# Designing a minibinder against a Halobacillus DinB family protein

The surface this binder covers on its target, a DinB family protein from Halobacillus, combines a cluster of helical histidines, a hydrophobic patch and a rim of charged side chains, several of them on loops. The binder is a helical miniprotein of 85 residues.

Target sequence: MKGQGFSKKQQVIRHLKDSIDWVQSLNQLPEESWRLPIEEGKWSVAEVIRHLVLWDDFIIHKRLPYLFTSQDFPGTPDVEVMNSKAAIQARDDSKEETVELFKQTRSKLLEQLADIEDIRYEESLSLKSRKESLYDYLKGIMEHDEHHFKQIKQVINEKDA

Starting binder: MSEFFIEVENVLKKMKREEGLTEEEFERYKEELFEDLEAMFSSDDYNSKEDVLSYIISKYPYLMDFKELRIFLKENLDEALREYR

Here is the predicted structure of the unmutated complex.
Amino acid sequence: MKGQGFSKKQQVIRHLKDSIDWVQSLNQLPEESWRLPIEEGKWSVAEVIRHLVLWDDFIIHKRLPYLFTSQDFPGTPDVEVMNSKAAIQARDDSKEETVELFKQTRSKLLEQLADIEDIRYEESLSLKSRKESLYDYLKGIMEHDEHHFKQIKQVINEKDA
Amino acid sequence: MSEFFIEVENVLKKMKREEGLTEEEFERYKEELFEDLEAMFSSDDYNSKEDVLSYIISKYPYLMDFKELRIFLKENLDEALREYR
């Protein structure tokens, strides 16, 4: 196969599509595995997935509309408040509702990022006068996902063994 | 300044243990975060902890999920900025 050199945009789009499919597969988890903390003192799978939904929603509404404009970004959220909100919402919703919300929210993020031209992924952002590109910003988002998914996968594999 | 960075490194080492980071992941995050912090401390564009945290949360959302690092930065960035100037 000669699939050499995926563009930065293609890498982002592939990650988002794969994450939607993988999180959909979490519907198969027993309720206990979904609700118990991944480890002592850590979030449950439910809380992790809901946390990612809130960050996708934040990106869609508070970052993407402002990236290439002269408008100032809305303020950075209080991470503690955001995490507390995610925990409450994870408790209030079923597994299936949370997984469906992740799919819907991330699909919207995917559509908006797919509408951004490939060349603009190299464009510097309006996040203060730093040299970070849109791709650099999205790479942080993908790494955030990957760390959380790794920890969930380790717990799933440990419990299945 | 070196005291600030020593403490950040100690918190990152705790994160490495608790989150199961590989040595390669830990060294990359440390190198990148330290370079960014030094650049921001040298820049007239970053004058408060809010300025620095806004950048770090945007670029390093996973690091900011680790509560001890988030608290350390919130409590210590303003002093570090003043001392660097």

All structures and verdicts here come from prediction, with computed interface scores standing in for measured affinities. Each mutant is compared with the parent sequence, meaning the best design so far, and substitutions are always in the binder.

## The charged rim and the histidine cluster

How does the starting binder respond to E19Q/R70K, in helices 1 and 5?

Result: The mutant is far inferior by the score. In the parent sequence, E19 forms a salt bridge with target K42 and a hydrogen bond with Q151, while R70 lies against target V79 and pairs with E80. The mutant cannot be placed reliably on the target. Lysine keeps its position's charge whereas glutamine does not, so losing the K42 pairing is a plausible cause.

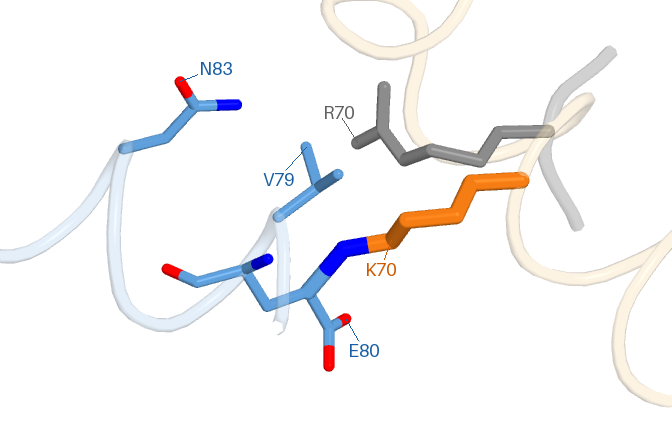
Binder R70K near target V79, E80 and N83, with the old side chain gray, the new one orange and target residues blue. These views use one predicted model apiece and draw its polar contacts as dashes; the discussion ignores those that don't recur across predictions.

What happens with D36Y/Y55D, which exchanges residue types between helices 2 and 3?

Result: By the score it is far inferior, and no dependable binding mode emerges. Binder D36 normally pairs with target R130, while binder Y55 rests against and hydrogen-bonds to R130 and E132. The exchange probably deprives R130 of its partners and brings a negative charge toward E132.

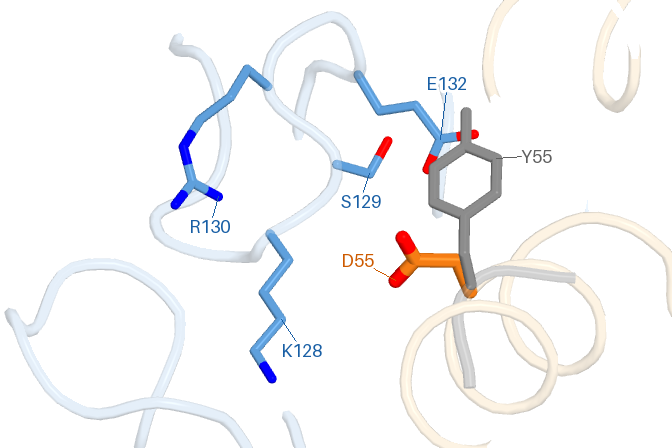
Binder Y55D beside target K128, S129, R130 and E132.

What does lengthening two acids do, as in D45E/D65E?

Result: This mutant is inferior by the score. Binder E45, in a loop, still engages target K128 and S129, and E65, in helix 4, retains the hydrogen bonds to target H51, H144 and H148. However, binder I57 loses touch with target W55, and binder S58 with target Y137. The longer side chains may keep their partners by nudging helix 3 out of place.

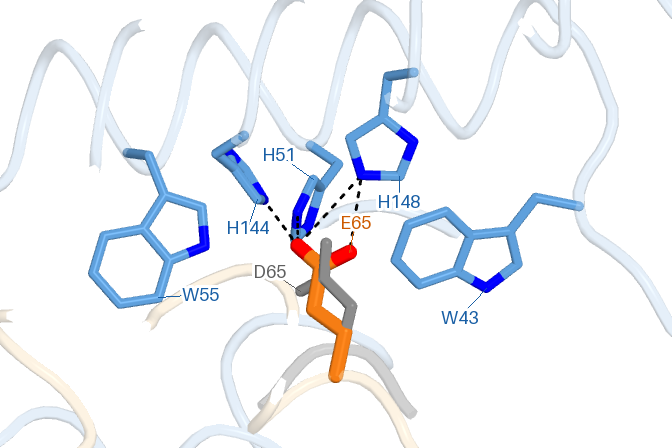
Binder D65E among target H51, W55, H144 and H148.

How does K14E/Y29I fare, in helices 1 and 2?

Result: It scores as far inferior, leaving the complex uncertain. Binder K14 has no lasting contact with the target, but Y29 leans on target H147 and hydrogen-bonds to it and to E143. Isoleucine offers neither ring nor hydroxyl, which may explain the drop, although the charge reversal at position 14 could contribute.

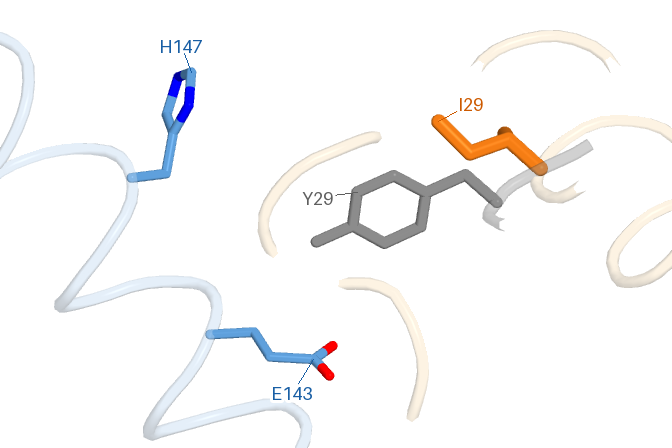
Binder Y29I facing target E143 and H147.

## The target's K128–E132 loop and its surroundings

What if D45E is combined with E19R?

Result: The combination is far inferior by the score and has no trustworthy placement. In the parent sequence, D45 hydrogen-bonds to target K128 and S129, and E19 pairs with target K42. Since E45 held those loop partners in an earlier mutant, suspicion falls on R19, whose positive charge would be expected to repel K42.

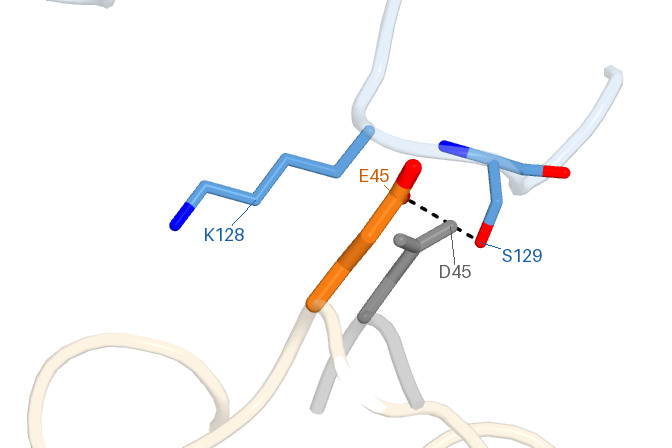
Binder D45E next to target K128 and S129.

Where does Y55H/K59N, within helix 3, leave the design?

Result: Far inferior by the score, without a reliable model of the complex. Both original residues meet target E132, Y55 through packing and a hydrogen bond, K59 through packing and a salt bridge. Asparagine removes the charge, and the smaller, more polar histidine ring may cover target R130 less well.

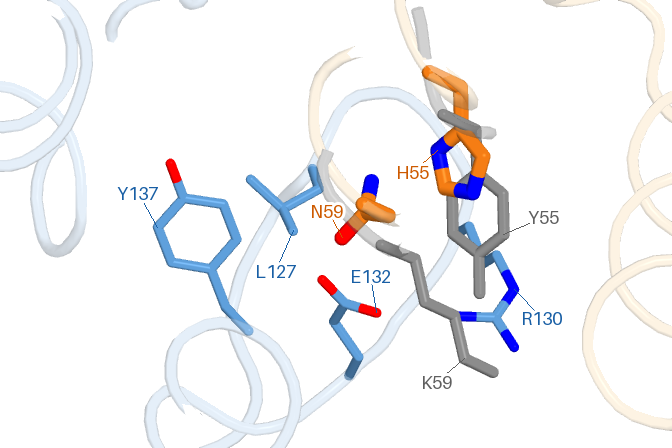
Binder Y55H/K59N with target L127, R130, E132 and Y137.

What follows from changing charges with F4R/K59E?

Result: The score marks it as far inferior, and its position on the target is unresolved. K59E puts an acid where lysine paired with target E132, probably turning attraction into repulsion. Binder F4, in helix 1, makes no persistent target contact, but replacing it with arginine might disturb the binder's own fold.

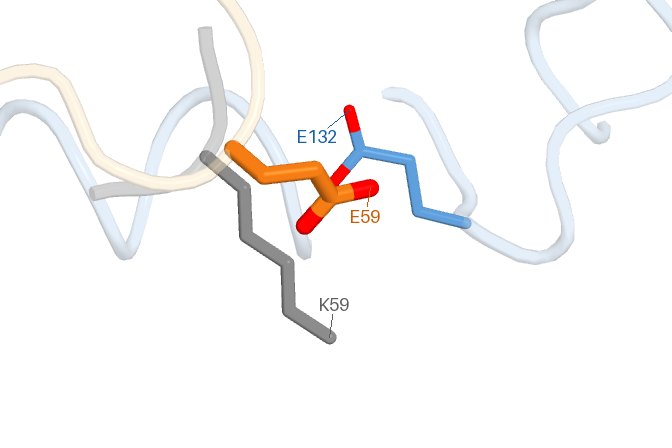
Binder K59E opposite target E132.

How do the hydrophobic replacements Y29L/P61F compare?

Result: They are far inferior by the score, with no convincing docked arrangement. Leucine cannot reproduce the hydrogen bonds from Y29 to target E143 and H147. Binder P61, in helix 4, sits against target G140 and H144. Glycine allows a close approach, so there may be too little room for phenylalanine.

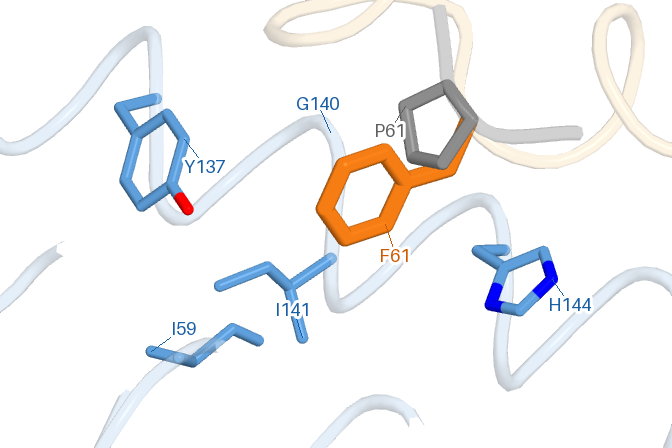
Binder P61F near target Y137, G140, I141 and H144.

## Target R63 and the stretch from P74 to E80

With the starting binder still the parent sequence, what does S43A/S54N do?

Result: It is superior by the score and becomes the parent sequence. In helix 3, S54 only grazes target T76, whereas N54 hydrogen-bonds to target R63 and the backbone of P74. Binder A43, in a loop, just brushes target S129. Binder S58 and N47 gain hydrogen bonds to target R63 and S129 respectively, while binder D45 loses its bond to S129 and Y46 its packing on that loop. The longer reach of the amide seems the likeliest benefit, though neither substitution is tested alone.

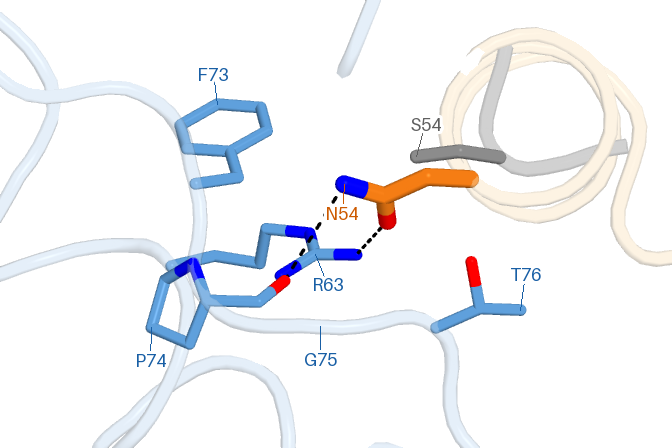
Binder S54N beside target R63, P74 and T76.

What is the effect of adding I6E/K67R?

Result: By the score the mutant is superior, so both substitutions are carried forward. In helix 5, K67 merely rests against target E80, while R67 forms a salt bridge, perhaps because its broad guanidinium group meets the acid more easily. Binder D45 also takes over from N47 in bonding to target S129. Position 6, in helix 1, has no steady target contact before or after, so its contribution is unclear.

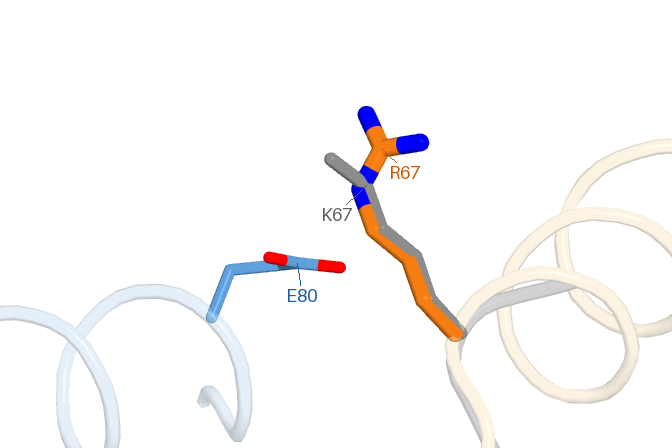
Binder K67R with target E80.

How does the interface take Y62Q/R70Y?

Result: The score is essentially level, and the parent sequence stays. Binder Q62, in helix 4, keeps the packing against target H144 and H147 and hydrogen-bonds to H147, as binder E19 now does in place of Y29. Binder Y70 gives up the salt bridge to target E80 but lies against V79 and E80 and bonds to the V79 backbone. Gains and losses appear to balance.

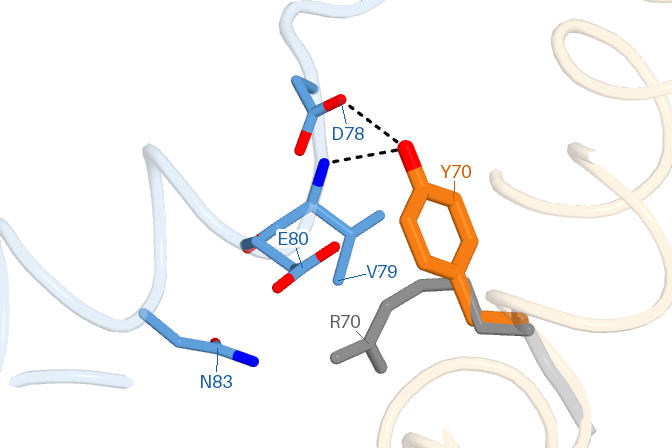
Binder R70Y alongside target D78, V79, E80 and N83.

What comes of Y55R/I57L in helix 3?

Result: This pair is far inferior by the score and cannot be docked with confidence. In the parent sequence, Y55 lies against target L127, R130 and E132, and I57 nestles among target W55, T76, P77 and V79. Arginine may be repelled by R130, and leucine's different branching may fit the hydrophobic patch poorly. The two effects cannot be separated.

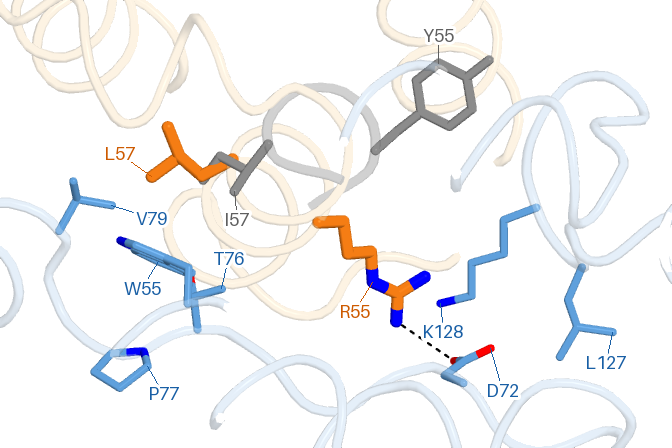
Binder Y55R/I57L near target W55, T76, P77, V79 and L127.

## Around target R130 and the histidines

What happens when D36L/R70V replaces charges with nonpolar groups?

Result: A far inferior design, by the score. Binder L36 loses hold of target R130, and V70 touches target V79 without pairing with E80. Binder M40 also leaves R130, P61 leaves target G140, and Y29 loses its bond to target E143. New packing of binder M64 against V79 apparently cannot offset this wider loosening.

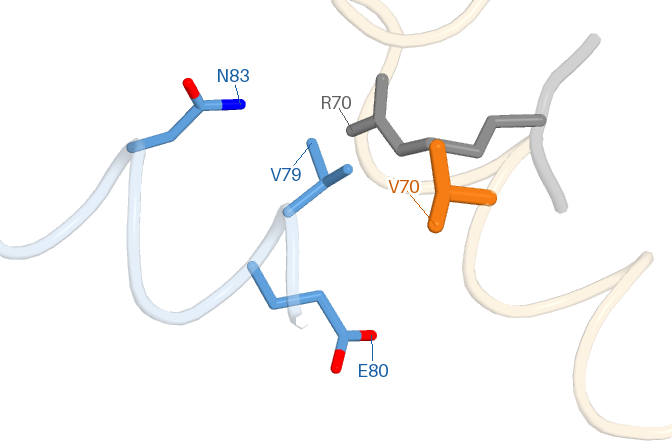
Binder R70V by target V79, E80 and N83.

And if side chains are shortened, as in D65G/R70A?

Result: The mutant ranks as far inferior by the score. Binder G65 has no side chain to bond with target H51, H144 and H148, and only skims V79 and N83. Binder A70 no longer holds target V79 or E80. Although binder P61 gains contact with target W55, the lost polar interactions probably weigh more, and glycine may also destabilize helix 4.

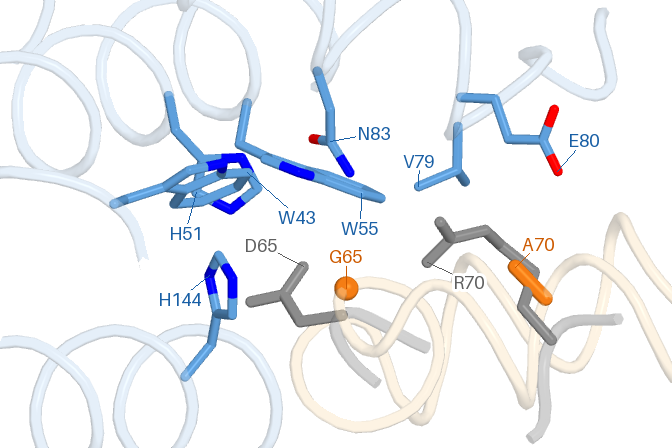
Binder D65G/R70A with target H51, W55, V79, E80, N83 and H144.

How does D36E/D65T perform, with both positions remaining polar?

Result: Its score is far inferior, and the prediction settles on no clear complex. Binder E36 keeps the charge that paired with target R130 but changes its reach. Threonine is neutral and branched, probably a poor substitute for aspartate among the target histidines. That reading agrees with the other mutants at position 65, though each carries a second substitution.

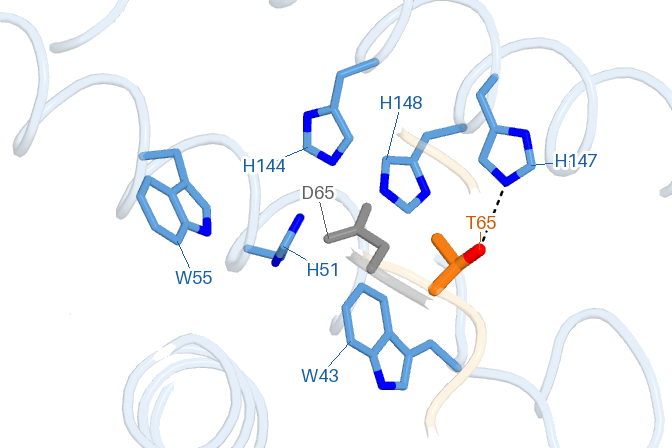
Binder D65T amid target H51, H144, H147 and H148.

What does R28S/M40E change along helix 2?

Result: It makes the design far inferior by the score. Binder S28 loses the salt bridge to target E143. Binder E40 hydrogen-bonds to target S129 instead of resting on R130 as methionine does, while binder A39 and D45 lose contacts with the same loop. An acid introduced near an arginine need not pair with it, and here nonpolar packing may be worth more.

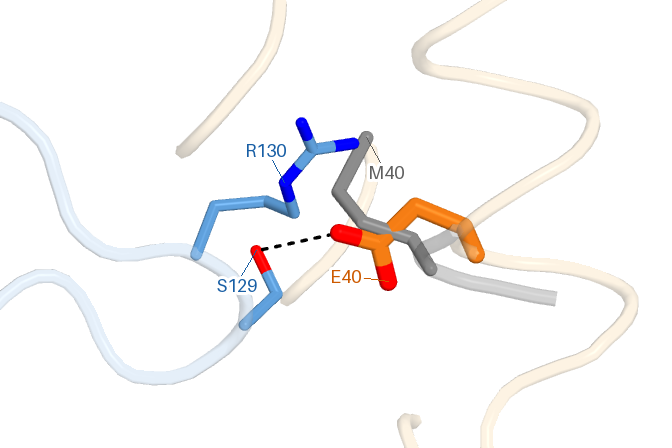
Binder M40E beside target S129 and R130.

What is the outcome of Y55F/S58D in helix 3?

Result: The mutant is superior by the score, and both substitutions are kept. Binder D58 turns serine's hydrogen bond with target R63 into a salt bridge and stays against target Y137. Binder F55 still covers target R130 but gives up L127 and E132, and binder D45 loses its bonds to target S129. The new charge pair plausibly outweighs these losses, and the tyrosine hydroxyl appears dispensable in this setting.

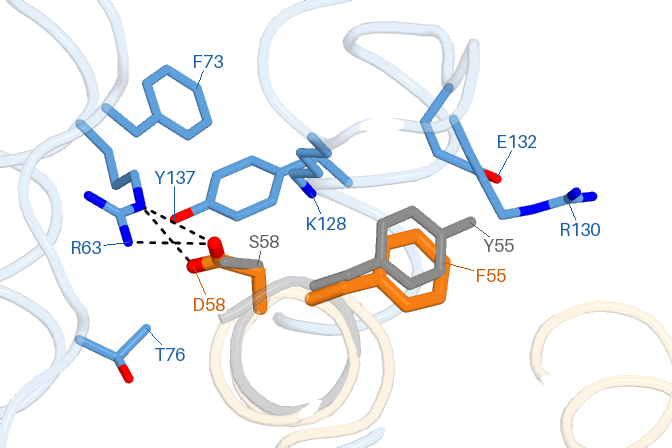
Binder Y55F/S58D with target R63, R130, E132 and Y137.

## The interface as a whole

The best design carries I6E/S43A/S54N/Y55F/S58D/K67R. It is far superior to the starting binder by the score, and its interface is predicted with confidence.

Final binder: MSEFFEEVENVLKKMKREEGLTEEEFERYKEELFEDLEAMFSADDYNSKEDVLNFIIDKYPYLMDFRELRIFLKENLDEALREYR

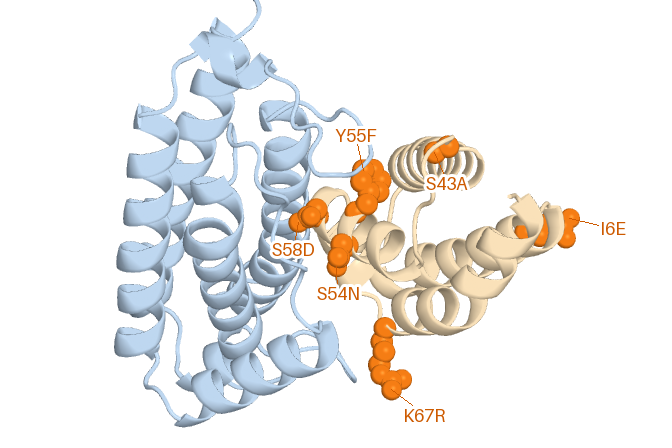
The final complex, with the target pale blue, the binder pale orange and side chains that differ from the start as orange spheres.

Because substitutions come in pairs, the preferences at single positions are inferences. At the target histidines, the predictions favor a short acid at binder position 65, a compact proline at 61 and a tyrosine at 29 that reaches target E143 and H147. Nearby, binder I57 covers the patch around target W55 and V79. For target R130, they favor aspartate at binder position 36, nonpolar support from A39 and M40, and a phenylalanine or tyrosine ring at 55.

Around the rim, they favor complementary charges: binder E19 with target K42, and likewise R28 with E143, D58 with R63, K59 with E132, and R67 and R70 with E80. An amide at binder position 54 adds hydrogen bonds, to target T76 in the final model. Binder positions 62 and 70 allow some latitude, since glutamine and tyrosine together preserve the packing and the score.

The predictions argue against reversing or removing rim charges without replacement contacts, resizing D65, crowding position 61, putting an aliphatic residue at 29, or placing a charged or smaller polar side chain at 55.